Editing an antibody Fv against ribosomal protein bS18

The target was bS18, a protein of the small ribosomal subunit, from Petrotoga mobilis.

Target sequence: MAYVKKERKRIKKCKLCRDNVEYIDYKDVRKLKEFMNDKGKILPKRINGNCAKHQRMVRTAIQRARKMMLVPYVNE

Starting antibody Fv: VH: QVQLVQSGAEVKKPGASVKVSCKAFGYTFDDDPIHWVRQAPGQGLEWVGWINPDLGYTRYAQKFQGRVTMTRDTSISTAYMELSRLRSDDTAVYYCARLNIDPDSGLDSWGQGTMVTVSS VL: DIQMTQSPSSVSASVGDRVTIACQASQYVEDDLNWYQQRPGKAPQLLIYAADSLESGVPSRFSGSGSGTDFTLTINSLQPEDFATYYCQQDYGSPGTFGGGTKLEIK

In silico complex, binder last:
Amino acid sequence: MAYVKKERKRIKKCKLCRDNVEYIDYKDVRKLKEFMNDKGKILPKRINGNCAKHQRMVRTAIQRARKMMLVPYVNE
Amino acid sequence: QVQLVQSGAEVKKPGASVKVSCKAFGYTFDDDPIHWVRQAPGQGLEWVGWINPDLGYTRYAQKFQGRVTMTRDTSISTAYMELSRLRSDDTAVYYCARLNIDPDSGLDSWGQGTMVTVSS
Amino acid sequence: DIQMTQSPSSVSASVGDRVTIACQASQYVEDDLNWYQQRPGKAPQLLIYAADSLESGVPSRFSGSGSGTDFTLTINSLQPEDFATYYCQQDYGSPGTFGGGTKLEIK
Repeated sequence: MAYVKKERKRIKKCKLCRDNVEYIDYKDVRKLKEFMNDKGKILPKRINGNCAKHQRMVRTAIQRARKMMLVPYVNE
Repeated sequence: QVQLVQSGAEVKKPGASVKVSCKAFGYTFDDDPIHWVRQAPGQGLEWVGWINPDLGYTRYAQKFQGRVTMTRDTSISTAYMELSRLRSDDTAVYYCARLNIDPDSGLDSWGQGTMVTVSS
Repeated sequence: DIQMTQSPSSVSASVGDRVTIACQASQYVEDDLNWYQQRPGKAPQLLIYAADSLESGVPSRFSGSGSGTDFTLTINSLQPEDFATYYCQQDYGSPGTFGGGTKLEIK
């Protein structure tokens, strides 16, 4: 955190809210990997810049993709 | 209503192979994985492996690597498990089960089971 | 592989009793823990998914709790039809492994 305006910018704006995302397709592997690190871990909300609602959608989609063998589990 | 119907009981000699089928009804077959789970008489549940029906990707439990092959025919909504080089400790009921991934539930539909008996 | 340890291995109880079955994972599995009931001679049936979510059609006397590594299945007001073996299963990792089972015998 190189810069902090404590009273005005406490929460990053959710990119998925700006795009009106209502569903995250678990088959869209390229998009899902944007929310994962190289070890297969889901990046935390503050890193992804997601609101709580969209972070839950990301987690759900990635878990579904793992269960379909489309993206790896952690350290796979 | 989701239903999985398995092929009938098999009696095999050691060294033979068996192929069990699992036909799915009541949902889009390609959408959910099929898992194979076995149960030896009086014993617990043992995971054998799974298949992604859409892409045909498979993963097997380590103890079955090299002896098990899981396939599917999407045109008839049917999954298959073939186990080779059978031995007496492969005697078990073999189940197929659907992993419901939307809305994220476990193995929510199971076949009736296929008894495979391996005896000399 | 993630090992799942169930306790007790068996339990005897009376109709109307409250029974608690424990399941412990060898490593962290979040809430990706399912419970199955298997009546004698039948295929297993899903009772609970995601640690505490009741599968459709399952009586409300069944409940699940826990997260991480320690989970419980609770049956309130035990009924004669609850005579069965109960299995936990994690689906956090691959392979999705089962516990050893808990046989519930009704006095």

The site was largely basic and hydrophobic. Target Arg59, Gln63, Arg64, Arg66, Lys67 and Met68 formed its helical part, while Tyr26, Lys27, Met69, Leu70, Tyr73, Val74 and Glu76 lay in loops. Numbering is sequential along each chain and follows no antibody scheme. All structures and outcomes here were predicted by a model, and none was checked by experiment. Each mutant was built on and compared with the current lead, initially the starting Fv.

Mutant 1. The edits were light-chain Glu30 to Tyr in CDR-L1, with Asp91 to Ile and Ser94 to Ile in CDR-L3. The two acids had formed salt bridges with target Arg59 and Lys67, respectively, and the serine had rested against target Tyr73. The model found binding about equally likely, so the current lead stayed. Each new side chain packed against its predecessor's partner, while light-chain Asp32 gained a hydrogen bond to target Gln63 and a salt bridge to Lys67. These gains may have offset the lost charge pairs.

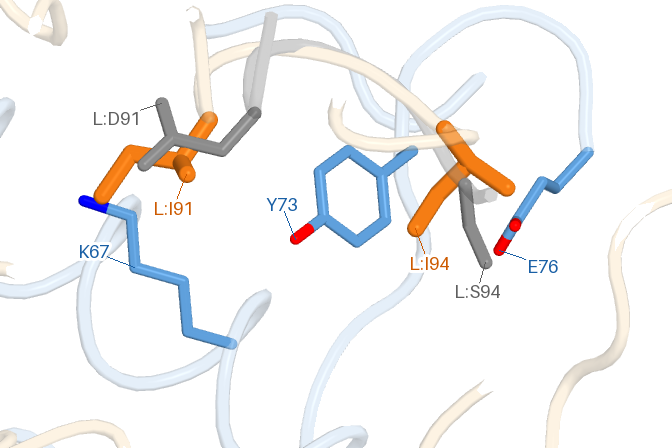
Light-chain Ser94 to Ile and Asp91 to Ile near target Lys67, Tyr73 and Glu76, with old side chains gray, new ones orange and target residues blue. Only one of the repeated predictions is pictured each time, with dashes for its possible hydrogen bonds; a bond that most other predictions lack is treated as absent in the text.

Mutant 2. Heavy-chain Asp102 to Thr, in CDR-H3, accompanied light-chain Asp31 to Ser and Tyr92 to Glu. Asp102 had been salt-bridged to target Arg64, and the light-chain residues had grazed target Arg59 and Tyr73, respectively. The predicted chance of binding hardly moved, and the edits were dropped. Thr102 only brushed Arg64 and Ser31 had no stable partner, but Glu92 paired with target Arg59 and hydrogen-bonded to Gln63, plausibly trading one interaction for another.

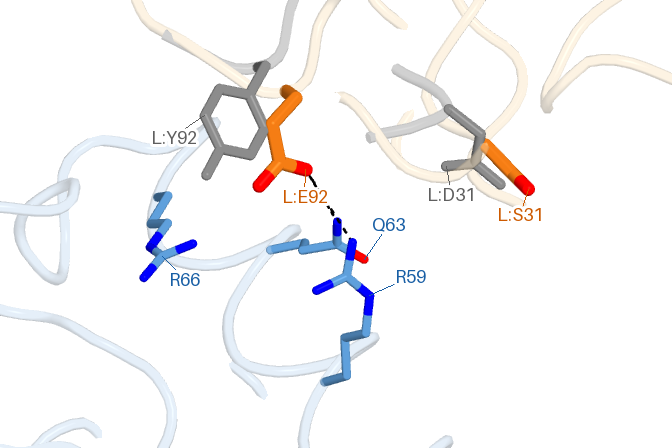
Light-chain Tyr92 to Glu and Asp31 to Ser, with target Arg59, Gln63 and Arg66.

Mutant 3. Each heavy-chain CDR took an edit: Pro33 to Trp, Arg59 to Lys and Asp102 to Glu. The proline had sat against target Met68, and the charged residues had paired with target Glu76 and Arg64, respectively. This mutant was less likely to bind, by the model, and was set aside. It could not be placed reliably on the target. The bulky tryptophan may have crowded Met68, though its effect was not isolated.

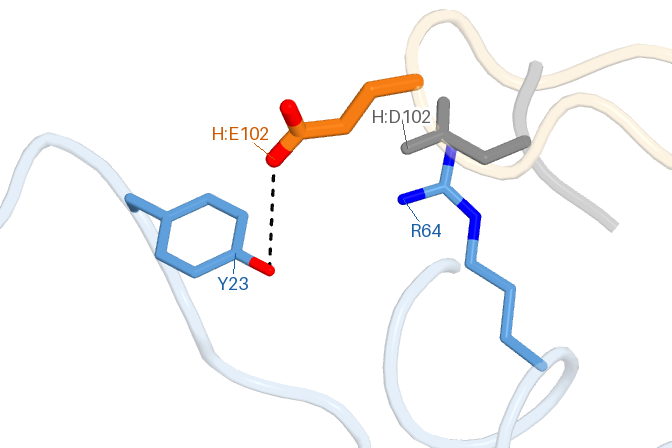
Heavy-chain Asp102 to Glu, with target Tyr23 and Arg64.

Mutant 4. Heavy-chain Asn52 to Ile, in CDR-H2, came with Pro103 to Asp and Asp104 to Gln in CDR-H3. Asn52 had hydrogen-bonded to the backbone of target Met68, while Pro103 had skimmed target Arg64 and Asp104 had formed a salt bridge with it. The model judged binding less likely, and the current lead stood. No dependable arrangement emerged. Isoleucine cannot make asparagine's side-chain hydrogen bond, which was one possible cause among the three edits.

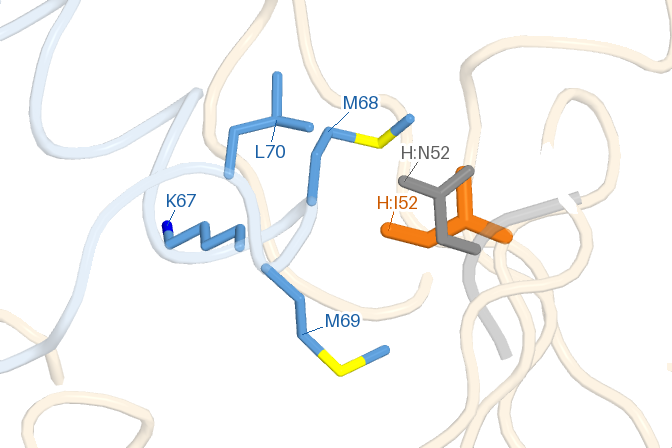
Heavy-chain Asn52 to Ile, laid onto the earlier design's pose, with target Lys67, Met68, Met69 and Leu70.

Mutant 5. Heavy-chain Pro33 to Leu changed only the CDR-H1 residue lying against target Met68. Binding became less likely in the prediction, and the edit was discarded. The complex was too uncertain for contacts to be read. Together with mutant 3, this suggested that the position needed proline's compact shape or its restraint on the backbone.

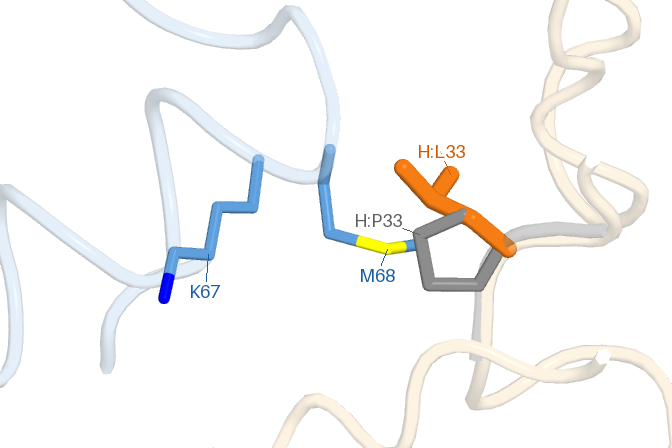
Heavy-chain Pro33 to Leu, laid onto the earlier design's pose, with target Lys67 and Met68.

Mutant 6. Light-chain Ser94 to Gly removed the CDR-L3 side chain that had rested against target Tyr73. By the model, this mutant was more likely to bind, and it became the current lead. Gly94 made only glancing contact with Tyr73, so the contacts did not explain the gain. Glycine may have allowed a more comfortable loop conformation.

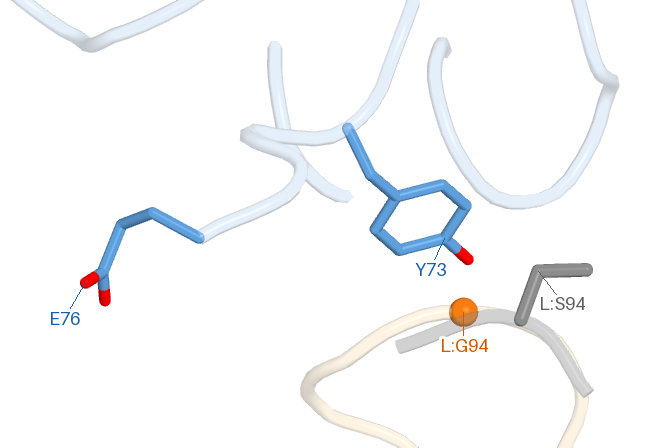
Light-chain Ser94 to Gly, with target Tyr73 and Glu76.

Mutant 7. Heavy-chain Asp31 to Tyr replaced a CDR-H1 acid that had lightly touched target Tyr26 and Met68. The model rated it far less likely to bind, and it was not kept. No trustworthy pose was found. Losing a negative charge near target Lys27, or adding a large ring there, could have been responsible.

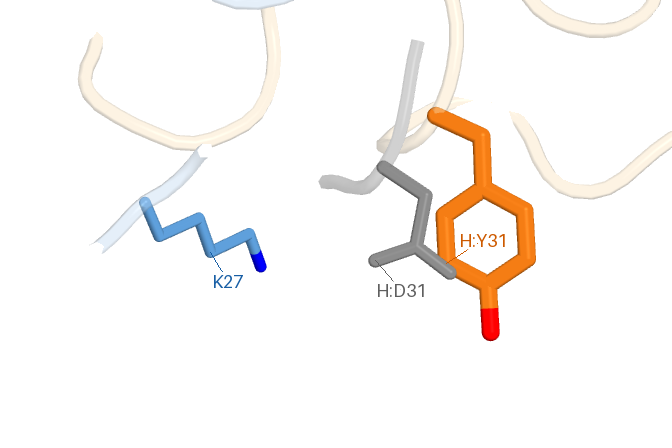
Heavy-chain Asp31 to Tyr, with target Lys27.

Mutant 8. Heavy-chain Ile51 to Phe and Arg59 to Ile, both in CDR-H2, were combined with light-chain Gly94 to His. In the current lead their contacts had been faint: Ile51 with target Met69, heavy-chain Arg59 with target Met69 and Tyr73, and Gly94 with Tyr73. Binding was predicted to be much less likely, and the edits were abandoned. The binding geometry was unresolved. Added bulk may have distorted either loop, but no single edit could be blamed.

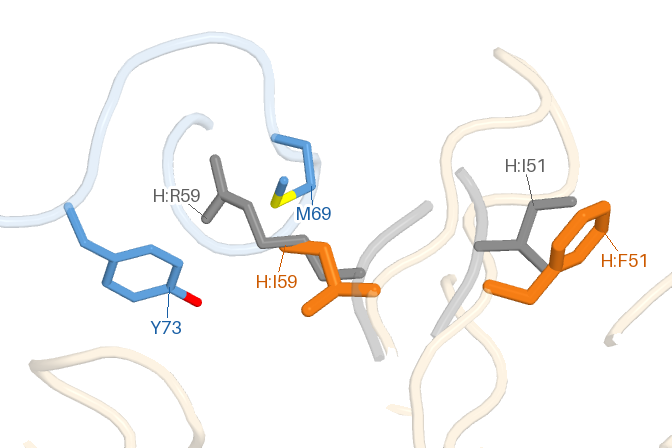
Heavy-chain Arg59 to Ile and Ile51 to Phe, with target Met69 and Tyr73.

Mutant 9. Heavy-chain Asp102 to Leu exchanged the CDR-H3 acid that had both leaned on target Arg64 and paired with its charge. The model made this mutant more likely to bind, and it took over as the current lead. Leu102 packed against target Tyr26 and Arg64. An aromatic ring and an arginine's hydrocarbon stem both offer nonpolar surface, and covering it was apparently worth more than the salt bridge.

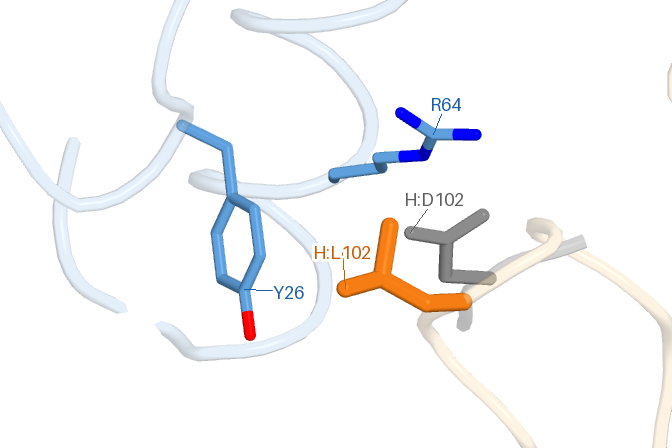
Heavy-chain Asp102 to Leu, with target Tyr26 and Arg64.

Mutant 10. Heavy-chain Asp104 to Val was joined by light-chain Asp32 to Glu in CDR-L1 and Ser53 to Asn in CDR-L2. Asp104 had by now only grazed target Arg64 and Lys67, Asp32 had hydrogen-bonded to target Gln63, and Ser53 had lacked a lasting contact. The modelled likelihood of binding rose, and all three edits entered the current lead. Val104 packed against Arg64 and Lys67, Glu32 kept the hydrogen bond and added a salt bridge to Lys67, and Asn53 stayed unengaged. Elsewhere, heavy-chain Asp31 lost a salt bridge to target Lys27, and heavy-chain Ile101 and Leu102 lost packing against target Arg64 and Tyr26, respectively. Better enclosure of Lys67 probably outweighed these losses, although the credit could not be divided.

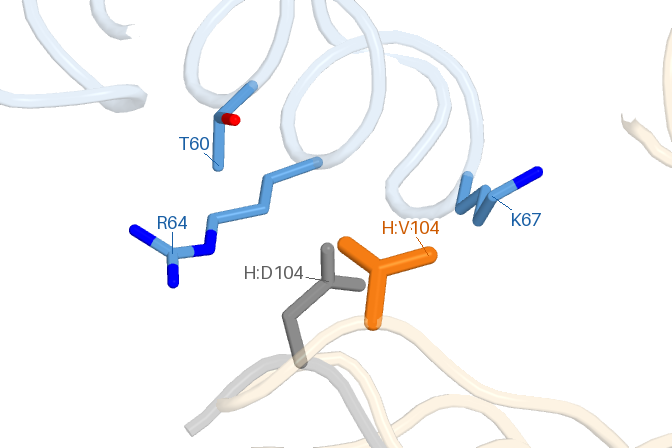
Heavy-chain Asp104 to Val, with target Thr60, Arg64 and Lys67.

Mutant 11. Heavy-chain Ile101 to Val shortened a CDR-H3 residue that had nestled among target Tyr26, Lys67 and Met68, with a backbone hydrogen bond to Arg64. The mutant was computed to be less likely to bind, so isoleucine remained. Val101 kept only the hydrogen bond, and heavy-chain Asn52 stopped packing against target Met68. Isoleucine's extra carbon seemed necessary to fill this space.

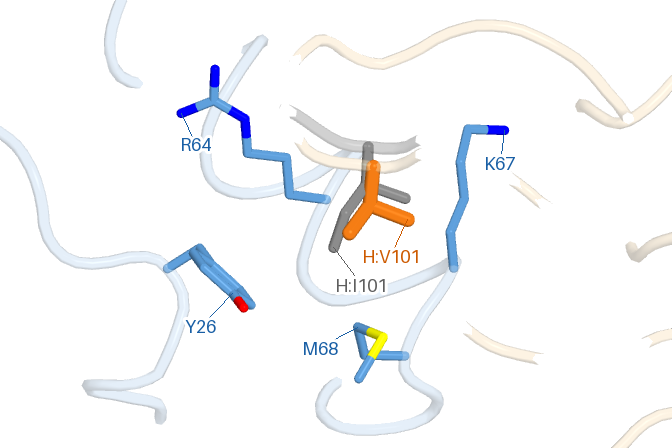
Heavy-chain Ile101 to Val, with target Tyr26, Arg64, Lys67 and Met68.

Mutant 12. Light-chain Pro95 to Leu altered a CDR-L3 residue with no persistent target contact. Binding was less likely according to the model, and proline was retained. Leu95 also had no partner, yet other contacts shifted. Heavy-chain Trp50 exchanged packing against target Tyr73 for Met68, light-chain Tyr92 settled against target Tyr73, and light-chain Asp31 lost a salt bridge to target Arg59. Proline may have supported the interface indirectly by shaping the loop.

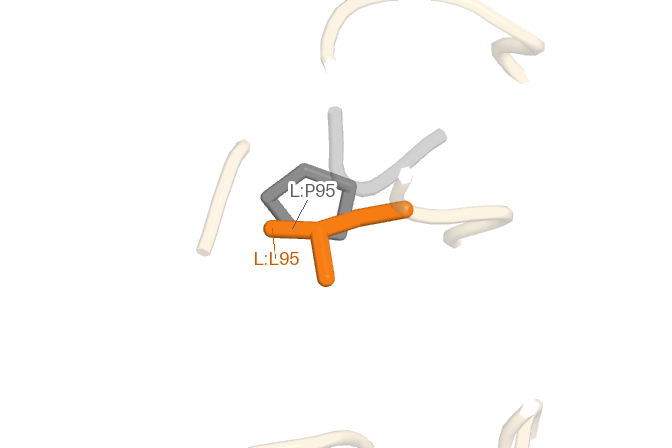
Light-chain Pro95 to Leu, with no target residue near enough to be drawn.

Mutant 13. Light-chain Asp31 to Ile replaced a CDR-L1 acid that was salt-bridged to target Arg59 in the current lead. The predicted likelihood of binding fell, and the edit was dropped. Ile31 scarcely reached Arg59, so a charge pair was apparently lost with no packing in return. Serine had been tolerated in mutant 2, but that bridge had not yet formed, and light-chain Glu92 had supplied another.

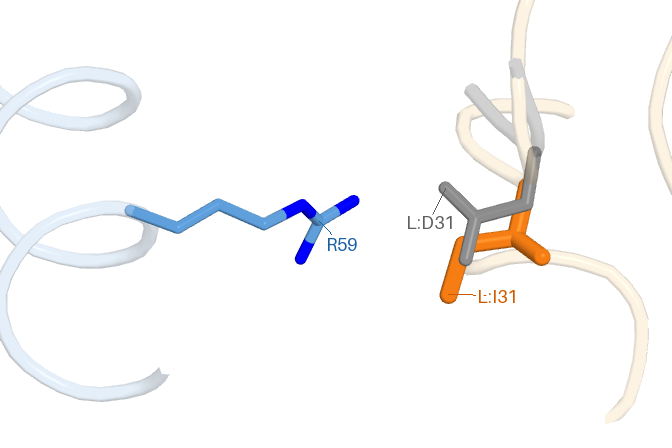
Light-chain Asp31 to Ile, with target Arg59.

Mutant 14. Light-chain Gly93 to Leu added a side chain where CDR-L3 had brushed target Tyr73. The model saw this mutant as about as likely to bind as the current lead, which stayed in place. Leu93 touched Tyr73 just as lightly, suggesting room for a side chain but little for it to grip.

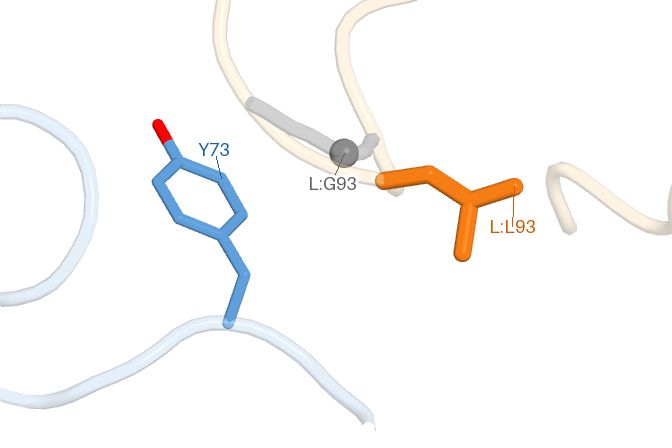
Light-chain Gly93 to Leu, with target Tyr73.

Mutant 15. The edits were heavy-chain Tyr57 to Phe and Leu102 to Gly, plus light-chain Asp91 to Gly. Tyr57, in CDR-H2, had lain against target Met69 and Leu102 against target Arg64, while Asp91 had held target Lys67 through a salt bridge and a backbone hydrogen bond. By the model, binding was far less likely, and none was kept. Phe57 preserved its packing, but Gly102 only skimmed Arg64 and Gly91 only target Tyr73. Heavy-chain Val104 and Asn52 lost packing against target Lys67 and Met68, respectively, although heavy-chain Ser105 gained a hydrogen bond to Lys67. The two glycines seemed the likelier causes, but neither was tested alone.

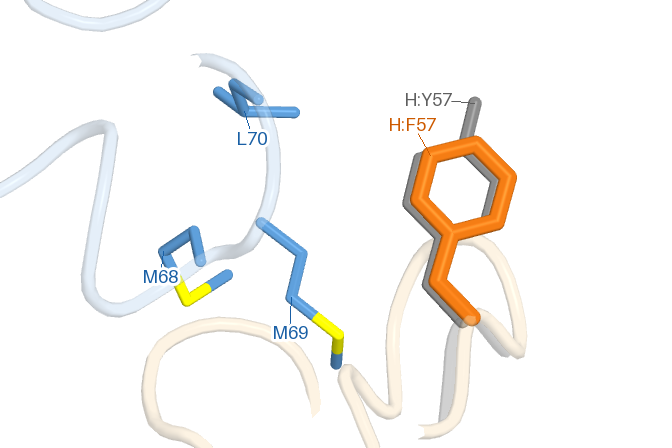
Heavy-chain Tyr57 to Phe, with target Met68, Met69 and Leu70.

Mutant 16. Heavy-chain Trp50 to Leu replaced a CDR-H2 ring that had spanned target Met69 and Tyr73. The computed chance of binding was essentially unchanged, and the current lead was retained. Leu50 packed against Met69 alone, and heavy-chain Asn52 lost its packing against target Met68. A smaller hydrophobic group beside Met69 appeared sufficient.

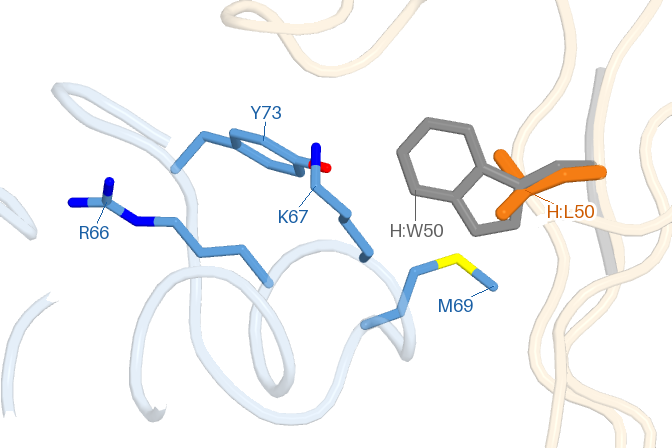
Heavy-chain Trp50 to Leu, with target Arg66, Lys67, Met69 and Tyr73.

Mutant 17. Heavy-chain Leu102 to Trp enlarged the CDR-H3 residue resting on target Arg64. This mutant was much less likely to bind in the model, so leucine stayed. Trp102 contacted target Thr60 and Arg64, and heavy-chain Ser105 gained a hydrogen bond to target Lys67. However, heavy-chain Ile101 lost its backbone hydrogen bond to Arg64, and heavy-chain Val104 and Asn52 lost packing against target Lys67 and Met68, respectively. The large ring probably pushed the loop out of position.

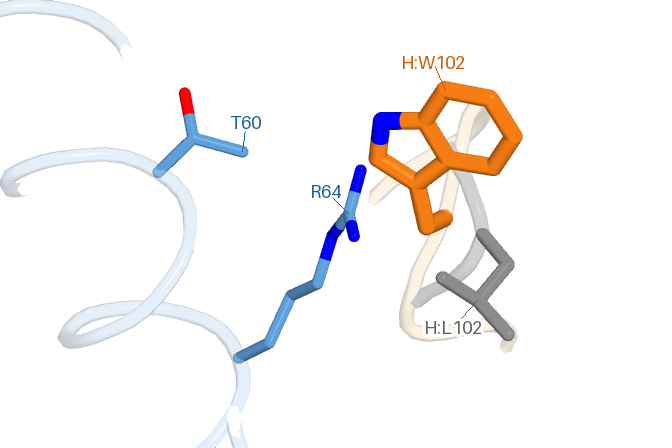
Heavy-chain Leu102 to Trp, with target Thr60 and Arg64.

Mutant 18. Light-chain Asp91 to Gln put a longer, neutral side chain where CDR-L3 had made a salt bridge and a backbone hydrogen bond with target Lys67. The model found binding more likely, and this became the current lead. Gln91 kept the hydrogen bond and packed along the lysine. With light-chain Glu32 already paired to that charge, a close-fitting amide may have been easier to bury than a second acid.

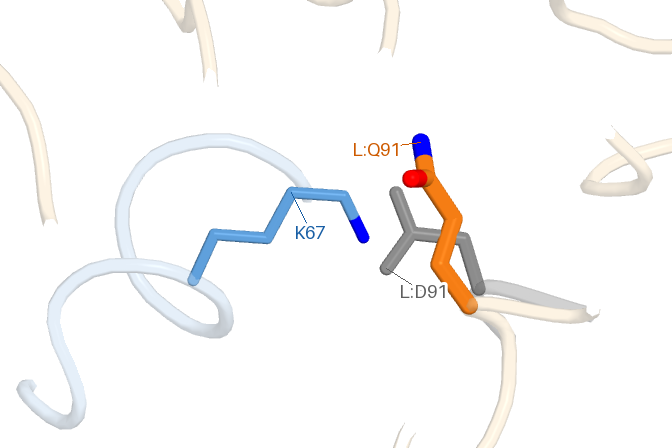
Light-chain Asp91 to Gln, with target Lys67.

Mutant 18 was the best design overall, with a confidently modelled interface, and was predicted to be far more likely to bind than the start. It carried heavy-chain Asp102 to Leu and Asp104 to Val, and light-chain Asp32 to Glu, Ser53 to Asn, Asp91 to Gln and Ser94 to Gly.

Final design: VH: QVQLVQSGAEVKKPGASVKVSCKAFGYTFDDDPIHWVRQAPGQGLEWVGWINPDLGYTRYAQKFQGRVTMTRDTSISTAYMELSRLRSDDTAVYYCARLNILPVSGLDSWGQGTMVTVSS VL: DIQMTQSPSSVSASVGDRVTIACQASQYVEDELNWYQQRPGKAPQLLIYAADNLESGVPSRFSGSGSGTDFTLTINSLQPEDFATYYCQQQYGGPGTFGGGTKLEIK

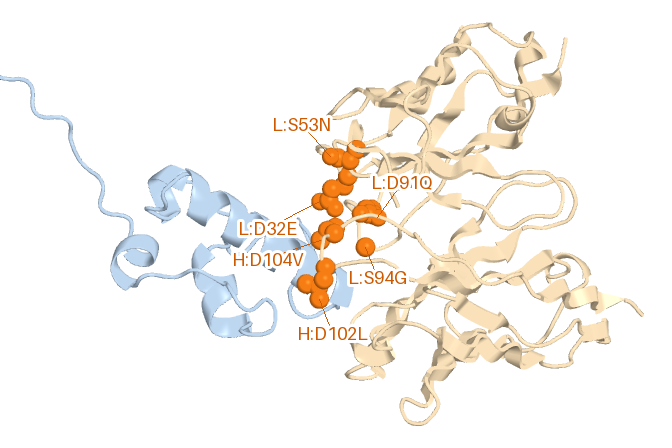
The whole final complex, with the target pale blue, the binder pale orange and side chains that differ from the start as orange spheres.

The predictions favored a hydrophobic centre despite the site's positive charge. Heavy-chain Leu99, Ile101, Leu102 and Val104 together covered target Tyr26, Arg64, Lys67 and Met68 with medium-sized aliphatic side chains. Compact heavy-chain Pro33 and hydrogen-bonding Asn52 met target Met68, while heavy-chain Trp50 and Tyr57 supplied nonpolar surface for target Met69, with leucine serving about as well at position 50.

Around that centre, the favored design matched charges: light-chain Glu30 and Asp31 with target Arg59, light-chain Glu32 with target Lys67, heavy-chain Asp54 with target Lys27, and heavy-chain Arg59 with target Glu76. In CDR-L3, the model preferred neutral Gln91, flexible Gly94 and rigid Pro95.

The predictions argued against shortening heavy-chain Ile101, placing large rings at heavy-chain positions 31 or 102, replacing heavy-chain Pro33 or light-chain Pro95 with bulkier residues, and removing the light-chain Asp31 charge without compensation.